Scientist: The target is a CBS domain-containing protein from Bacillaceae, with this sequence: MLQQVNQFRDEIMSKEIGTLIIPKKNVIVIRSKWNLEQALNKLIESGWSSVPVLNDQNEVEGTISKTLILEHARLERVPFYHDFQRKLVHDSMQSHVPTLSEDTLLRYGIELLVDWPYLPIVNKQKKFSGILTRRSVLDYLLKVFYEEVNE

The starting design is an 81-residue minibinder: NKVFKFFAKIIKKILEKQGENGFEDDDEVDEDLMKELKELIQEGKEEMKDDPELLEKYKELLEFLMEIVKKLMKSFKEKLQ

Folding the sequences together gives this model.
């Protein structure tokens, strides 16, 4: 019985995160060469507080949020909406976000989710394939425990 | 297996309090969630109290689940503050 618990825990924590992601077709993304006005409008319309930023080759360059756009603009000491059409997402984005491959194990993904509410995920060609979220992990756990109840 | 039945209930309650996006959260909901989770956890212990091996299994799996939940819920809340 104790040995079965350890095996169950190990199976869960060794799952590859690529099977748990929200796939790219269901994720709002923004391009690094968009201006800040386009980005802010997209974020407001979508209701997402933060989204991945991709280059023209669909590689992850970072993330952008409403807070980053507005806070950076406040420091300019001019009406911040004047700069939004001229400044690019690349200039205001968070470029230090951890990006994980699809074959990363769940135990490692969970540790990064402590400080990052979601993580961009890439395939073997380093192209964006989706995101891992805190909810993605909880949904997976519910599925696993629910299936064991029904067995 | 009644052990997994309680874990499914616990996780389902957590998901009901989470936003659809999985990274938006309400601090007041977190406090109410903790009270509800404690009640569910105690209910499971009470139901299994007459089977020491099953109760021990429940407690070990509970520690595993709570470790994950504490990482995901605490960090999400702290990152928004």
């Amino acid at each position: 019985m104790l040995q079965q618990v350890n095996q169950f825990r190990d199976e869960i924590m060794s799952k590859e995160i690529g099977t748990l992601i929200i796939p790219k077709k269901n994720v709002i993304v923004i391009r690094s060469k968009w201006n800040l006005e386009q980005a802010l409008n997209k974020l407001i319309e979508s209701g997402w507080s933060s989204v991945p930023v991709l280059n023209d080759q669909n590689e992850v360059e970072g993330t952008i949020s409403k807070t980053l756009i507005l806070e950076h603009a406040r420091l300019e000491r001019v009406p911040f909406y004047h700069d939004f059409q001229r400044k690019l997402v690349h200039d205001s984005m968070q470029s230090h976000v951890p990006t994980l491959s699809e074959d990363t194990l769940l135990r490692y993904g969970i540790e990064l989710l402590v400080d990052w509410p979601y993580l961009p995920i890439v395939n073997k060609q380093k192209k964006f394939s989706g995101i891992l979220t805190r909810r993605s992990v909880l949904d997976y756990l519910l599925k696993v425990f629910y299936e064991e109840v029904n067995e | 297996n009644k052990v997994f039945k309680f874990f499914a209930k616990i996780i389902k309650k957590i998901l009901e309090k989470q936003g659809e996006n999985g990274f938006e959260d309400d601090d007041e909901v977190d406090e109410d969630l903790m009270k509800e989770l404690k009640e569910l956890i105690q209910e499971g212990k009470e139901e299994m109290k007459d089977d020491p091996e099953l109760l021990e299994k429940y407690k070990e799996l509970l520690e595993f689940l709570m470790e994950i939940v504490k990482k995901l819920m605490k960090s999400f809340k702290e990152k928004l503050q």

Where do they meet?

Colleague: Mostly on the target's helices. Binder helix 1 lies along target Leu138, Leu141, Leu142 and Phe145, while binder helix 3 runs from target Val5 and Phe8 to Ile110 and Val114. Charged target residues, including Glu111, Arg134, Arg135 and Asp139, border this hydrophobic surface. Every structure and binding verdict here comes from computation, not experiment.

Scientist: With the starting design as the reference, what do the binder substitutions Phe4→Ile and Phe76→Glu do together?

Colleague: The design ranks far worse. In helix 1, Phe4 touches target Phe8, Phe145 and Glu148; isoleucine keeps only Phe145 and adds Val149. In helix 4, Glu76 gains a salt bridge to target Arg134, but binder Leu15, Lys57 and Ile68 lose contacts. Lost aromatic packing may contribute, though the pair doesn't isolate either substitution.

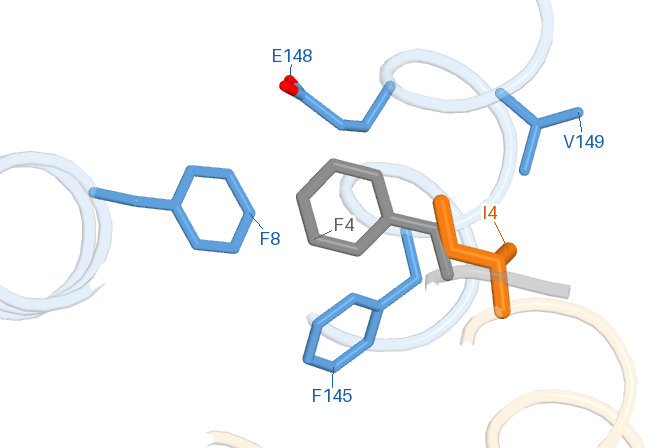
Phe4→Ile near target Phe8, Phe145, Glu148 and Val149, with the old side chain gray, the new one orange and the target's residues blue. The close-ups each come from a single predicted structure, whose polar contacts are dashed; the text counts only contacts that most of the models share.

Scientist: What about Lys71→Arg, in helix 3?

Colleague: It is predicted to weaken binding. Lysine lies against target Glu111 and Val114 and forms a salt bridge with Glu111. Arginine keeps the bridge, but its packing moves from Glu111 to Ile110. Its broader tip may fit less comfortably.

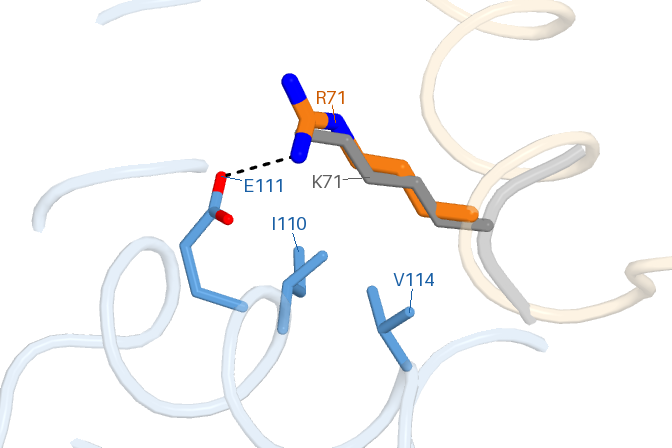
Lys71→Arg beside target Ile110, Glu111 and Val114.

Scientist: And Phe64→Tyr with Leu72→Met, in the same helix?

Colleague: That pair is computed to be highly unfavorable. In the reference, Phe64 rests against target Arg9, Ile12 and Met13, and Leu72 sits among target Leu113, Arg134, Val137 and Leu138. The variant has no reliable placement, so I can't say whether the added hydroxyl, the more flexible methionine or both are responsible.

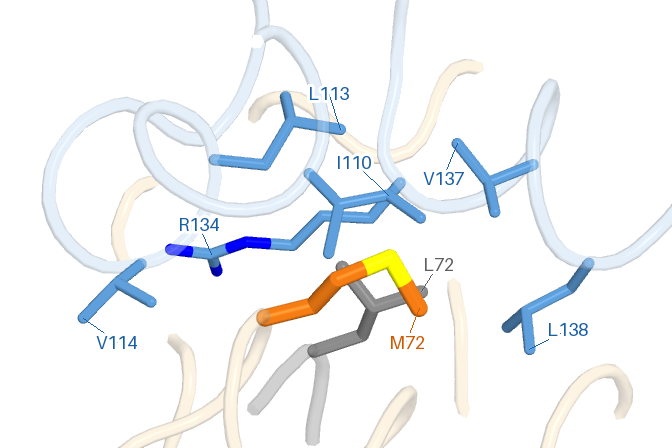
Leu72→Met among target Ile110, Leu113, Val114, Arg134, Val137 and Leu138.

Scientist: How does Leu15→Asn fare in helix 1?

Colleague: The modelled interaction gets weaker. Leucine touches target Arg135, Leu138, Asp139 and Leu142, and its backbone hydrogen-bonds to Arg135. Asparagine retains only the packing against Leu138 and hydrogen-bonds to Asp139 instead. That bond probably doesn't repay the surface lost with a short, polar side chain.

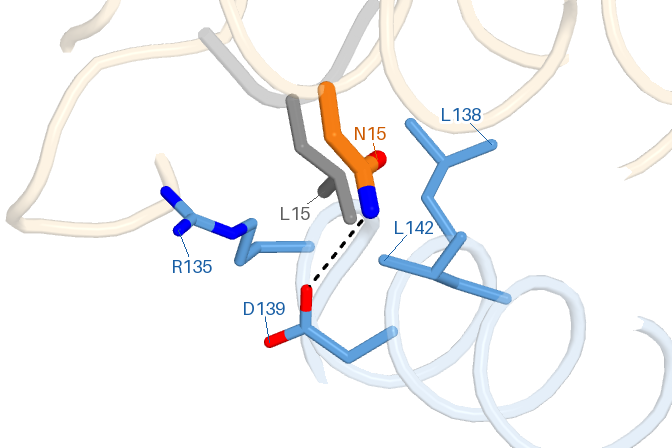
Leu15→Asn beside target Arg135, Leu138, Asp139 and Leu142.

Scientist: Suppose Lys71→Arg is combined with Phe76→Glu.

Colleague: This ranks far below the reference. Arg71 touches only target Val114, with no bridge to Glu111, and Glu76 makes no lasting contact where phenylalanine met target Arg134. Arginine alone costs less, so the glutamate appears to add to the damage, despite the opposite charge nearby.

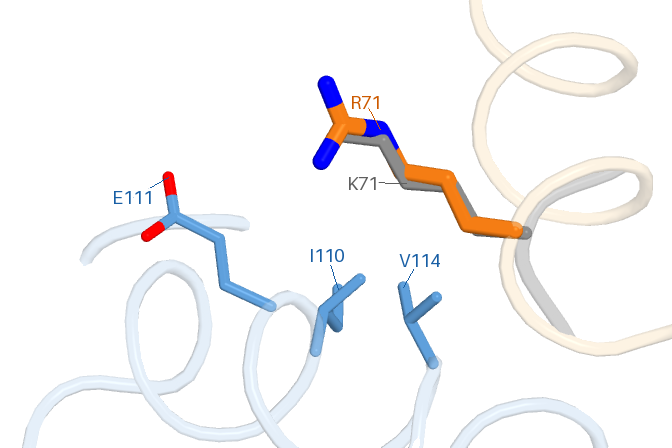
Lys71→Arg with target Ile110, Glu111 and Val114.

Scientist: What happens with Leu15→Glu?

Colleague: It is predicted to weaken binding sharply. Leucine's contacts have no dependable counterpart, because the binder's position becomes uncertain. Plausibly, a negative charge is unwelcome beside target Asp139 and the hydrophobic Leu138 and Leu142, even with Arg135 close by.

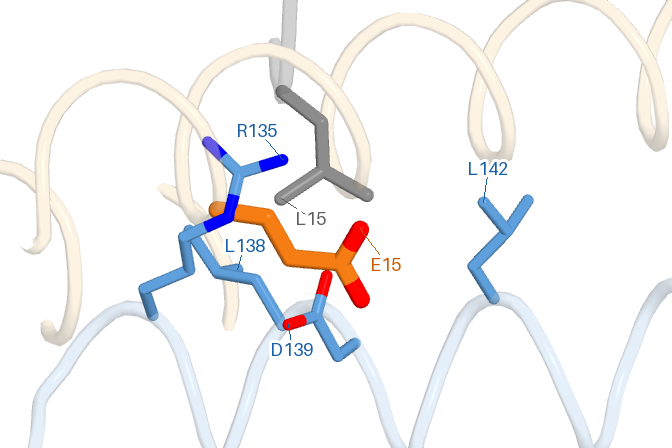
Leu15→Glu laid onto the earlier design's pose, near target Arg135, Leu138, Asp139 and Leu142.

Scientist: And Leu15→Gln?

Colleague: It ranks about level, so the reference stays. Glutamine gives up much of leucine's packing but still touches target Leu142 and hydrogen-bonds to Asp139. It is longer than asparagine and, unlike glutamate, has a neutral amide that can donate to a carboxylate, which may explain why it breaks even.

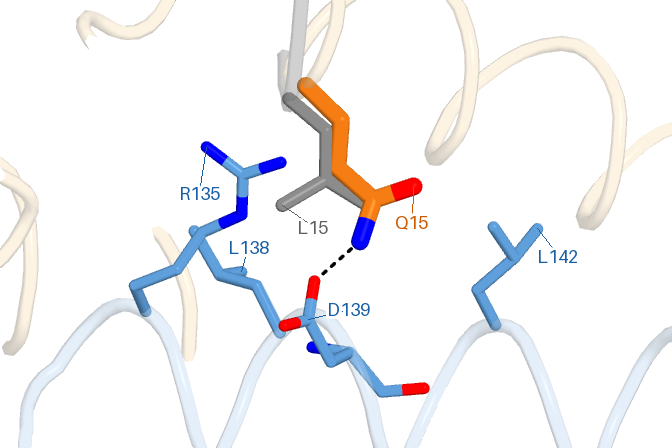
Leu15→Gln next to target Arg135, Leu138, Asp139 and Leu142.

Scientist: What does Lys71→Tyr do?

Colleague: The modelled interaction gets much weaker. Tyrosine touches target Ile110 and Val114 but cannot replace lysine's salt bridge to Glu111, and binder Lys57 loses target Val5. The missing charge likely matters, although the arginine result suggests shape does too.

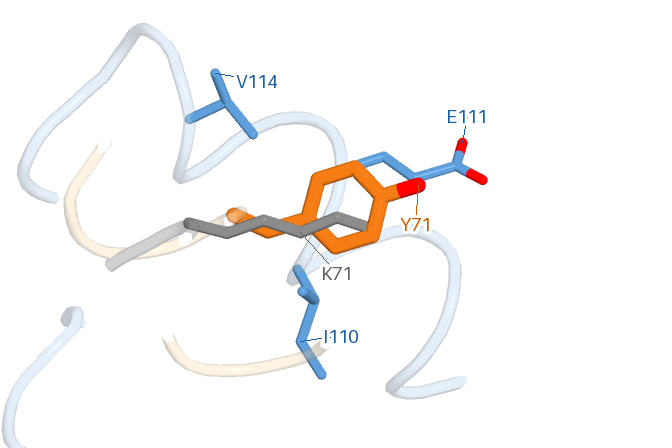
Lys71→Tyr facing target Ile110, Glu111 and Val114.

Scientist: Next door, what about Leu72→Asp?

Colleague: It is computed to be very unfavorable, and the complex can't be placed with any certainty. Aspartate would put a short, charged group where leucine nestles against target Leu113, Val137 and Leu138. Shedding water there is probably too costly for neighboring Arg134 to offset.

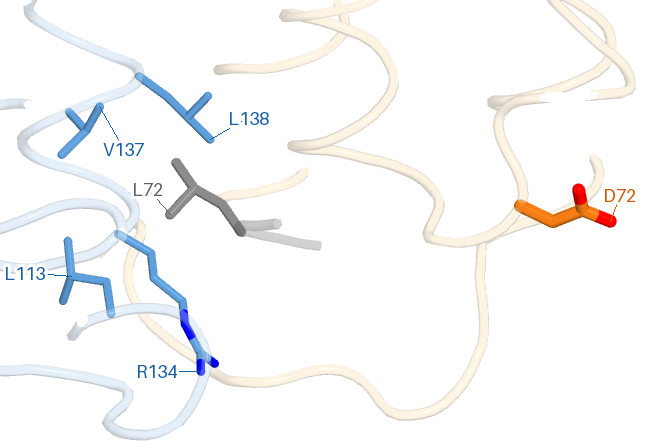
Leu72→Asp laid onto the earlier design's pose, among target Leu113, Arg134, Val137 and Leu138.

Scientist: How about Lys12→Glu, in helix 1?

Colleague: This is predicted to strengthen binding, and the design becomes the reference. Lysine only grazes target Leu142. Glutamate lies against Leu142 and Tyr146 and hydrogen-bonds to the tyrosine, while binder Ile11 gains target Leu138. A carboxylate is a good acceptor for a tyrosine hydroxyl, so it may secure this edge of the interface.

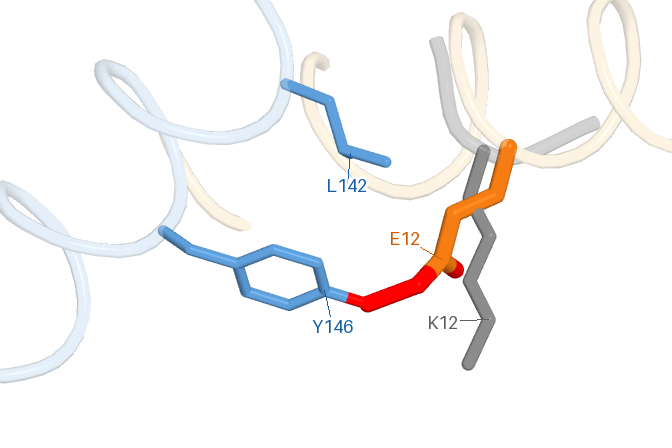
Lys12→Glu beside target Leu142 and Tyr146.

Scientist: With Glu12 carried forward, what does Leu72→Lys give?

Colleague: A far worse ranking. Leucine's fit against target Leu113, Val137 and Leu138 gives way to an uncertain binding arrangement, and lysine would also bring positive charge near Arg134. With both charges faring badly, I infer that this pocket needs a nonpolar occupant.

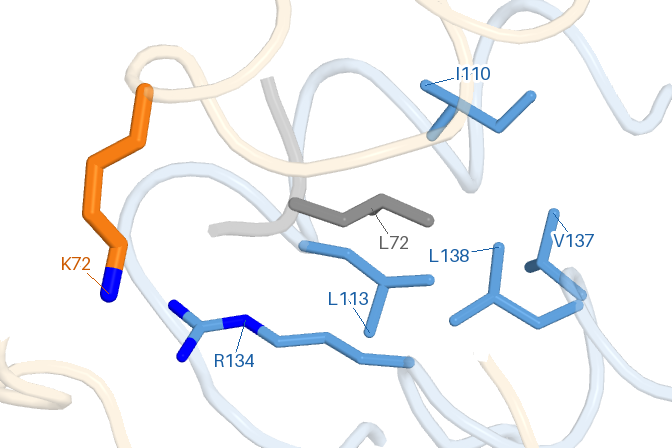
Leu72→Lys laid onto the earlier design's pose, among target Ile110, Leu113, Arg134, Val137 and Leu138.

Scientist: And Glu12→Asp?

Colleague: That is computed to be unfavorable. Aspartate only brushes target Leu142 and Tyr146, the hydrogen bond disappears, and binder Ile11 loses target Leu138. The charge is the same, so glutamate's extra methylene seems to supply necessary reach.

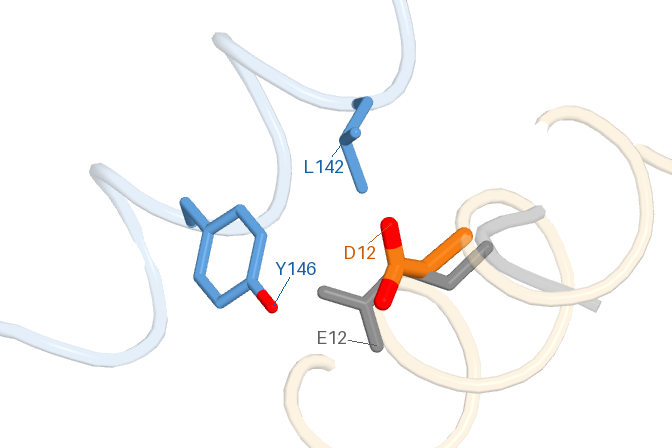
Glu12→Asp near target Leu142 and Tyr146.

Scientist: What about Glu60→Leu, in helix 3?

Colleague: The modelled interaction gets stronger, making this the new reference. Glutamate touches target Leu2, whereas leucine reaches both Leu2 and Val5. Elsewhere, binder Leu65 gains target Phe145 and binder Ile11 loses target Leu141. A nonpolar side chain presumably suits this greasy patch better than a charge.

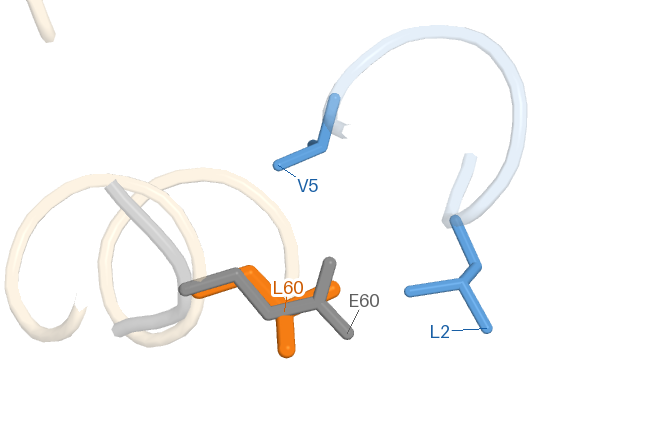
Glu60→Leu beside target Leu2 and Val5.

Scientist: Keeping Glu12 and Leu60, how does Lys71→Trp do?

Colleague: It ranks worse. Tryptophan keeps target Val114 and reaches Arg134 and Leu138, but gives up Ile110 and the Glu111 salt bridge. Binder Phe23, in a loop, loses target Arg134, Arg135 and Leu138 and meets Trp48 instead. The bulky ring may be displacing it.

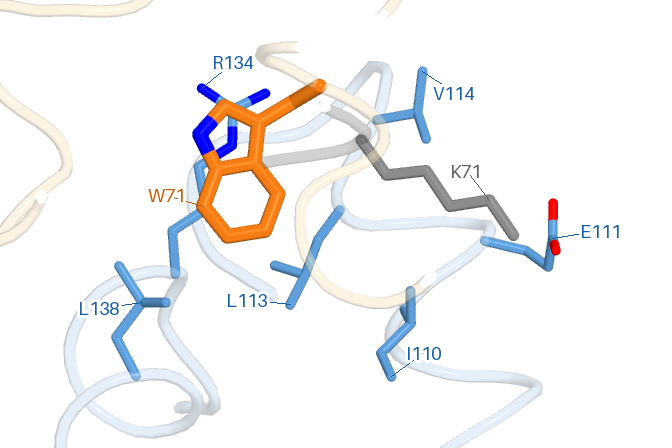
Lys71→Trp among target Ile110, Glu111, Leu113, Val114, Arg134 and Leu138.

Scientist: What of Phe7→Met together with Ile11→Val, in helix 1?

Colleague: The pair is computed to be favorable, and both join the reference. Their partners don't change: position 7 touches target Phe145, and position 11 touches Leu138, Leu142 and Phe145. Binder Glu12 and Leu15 pick up packing with target Tyr146 and Leu142, respectively. Slimmer side chains may let the helix settle, but neither substitution can be credited alone.

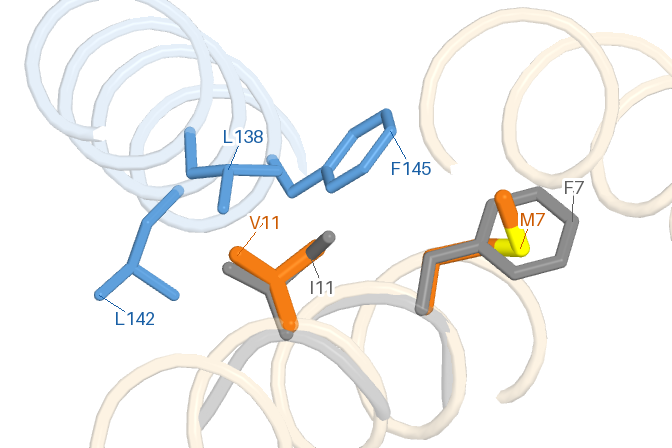
Ile11→Val and Phe7→Met near target Leu138, Leu142 and Phe145.

Scientist: And Ala8→Ile in helix 1, with Asp25→Glu in the loop?

Colleague: Predicted binding is about unchanged, so neither is kept. Isoleucine extends alanine's contact with target Tyr146 to Leu142 and Phe145. However, Glu25 loses aspartate's salt bridge to target Arg134, and binder Glu12 and Leu65 lose some packing. Gains and losses may cancel.

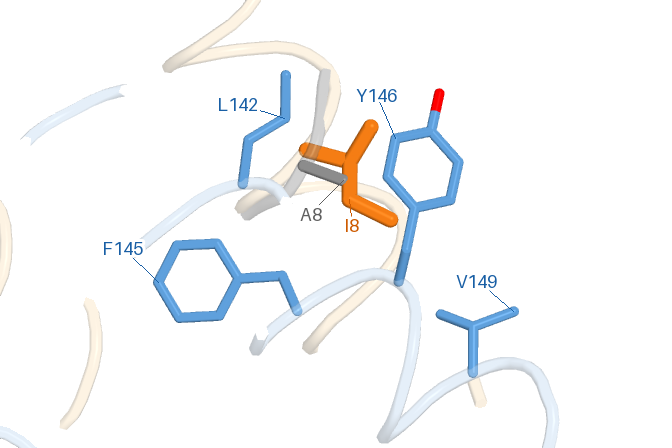
Ala8→Ile beside target Leu142, Phe145, Tyr146 and Val149.

Scientist: Does Leu61→Ile, in helix 3, make a difference?

Colleague: It is computed to be roughly neutral, and Leu61 stays. Both isomers touch target Val5 and Phe8, although binder Leu15 loses target Leu142 in the variant. This spot seems to accept either branching pattern.

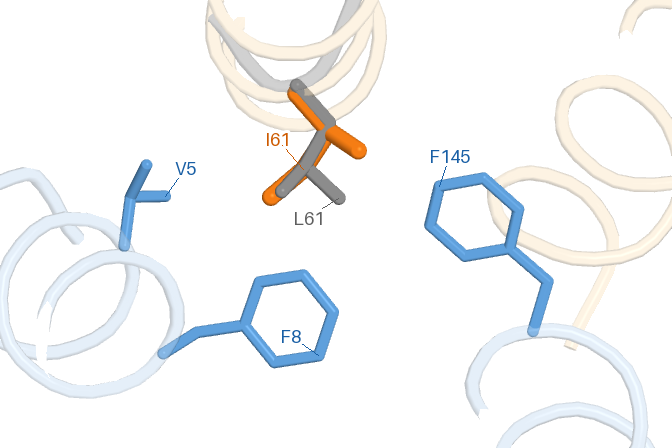
Leu61→Ile near target Val5, Phe8 and Phe145.

Scientist: What about Leu15→Phe?

Colleague: That is predicted to weaken binding. The ring keeps target Arg135 and Leu138 but loses Leu142, and the binder shifts. Binder Phe4 leaves target Phe8, Phe145 and Glu148 for Leu142. Phenylalanine may be too bulky to fit without moving the helix.

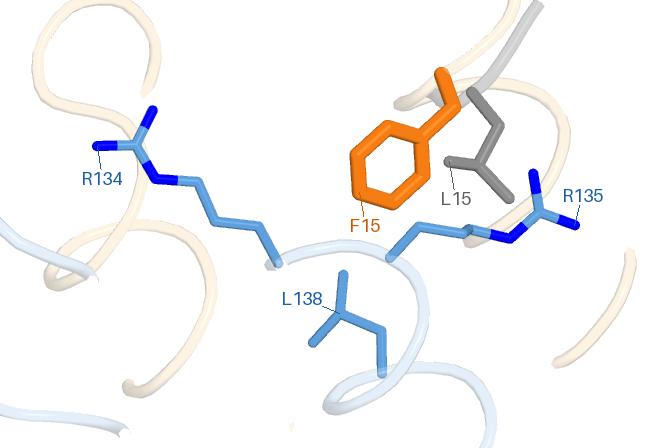
Leu15→Phe near target Arg134, Arg135 and Leu138, with the old binder laid onto the new pose.

Scientist: And Glu24→Asp, in the loop?

Colleague: The ranking hardly moves, and Glu24 remains. Aspartate keeps the hydrogen bond to target Ser49 but no longer lies against it, while binder Asn21 gains target Trp48. Either acid appears able to serve here.

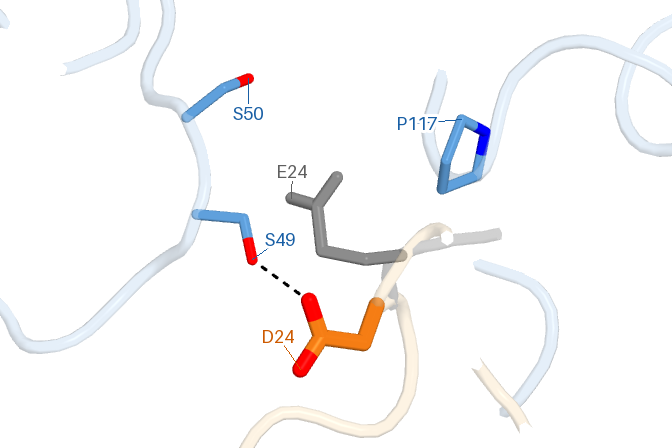
Glu24→Asp near target Ser49, Ser50 and Pro117.

Scientist: Which design is best overall?

Colleague: The one carrying Phe7→Met, Ile11→Val, Lys12→Glu and Glu60→Leu. It ranks far better than the start, and its interface is predicted with confidence. Its sequence is: NKVFKFMAKIVEKILEKQGENGFEDDDEVDEDLMKELKELIQEGKEEMKDDPELLEKYKLLLEFLMEIVKKLMKSFKEKLQ

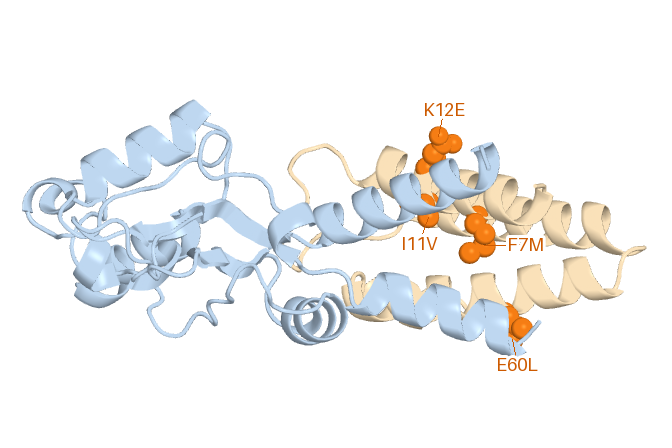
The whole final complex, with the target pale blue, the binder pale orange and the side chains that differ from the start as orange spheres.

Scientist: So what does this target want from a binder?

Colleague: The predictions favor closely fitted hydrophobic side chains on two helices. On binder helix 1, Phe4, Met7 and Val11 gather around target Phe145, and Leu15 covers target Leu138 and Leu142, with glutamine a tolerated alternative. On helix 3, Leu60 and either leucine or isoleucine at 61 cover the target's N-terminal helix alongside Phe64. Ile68 meets target Ile110 and Leu141, and Leu72 fills the pocket by target Leu113 and Val137.

At the edges, they favor polar residues with the appropriate reach: glutamate at binder position 12 for target Tyr146, lysine at 71 for target Glu111, and either acid at 24 for target Ser49. Binder Asp25 pairs with target Arg134, though its contribution isn't isolated.

They argue against either charge at 72, glutamate, asparagine or phenylalanine at 15, arginine or aromatic rings at 71, and lysine or aspartate at 12. Glutamate at 76 is suspect too, although it appears only in combinations.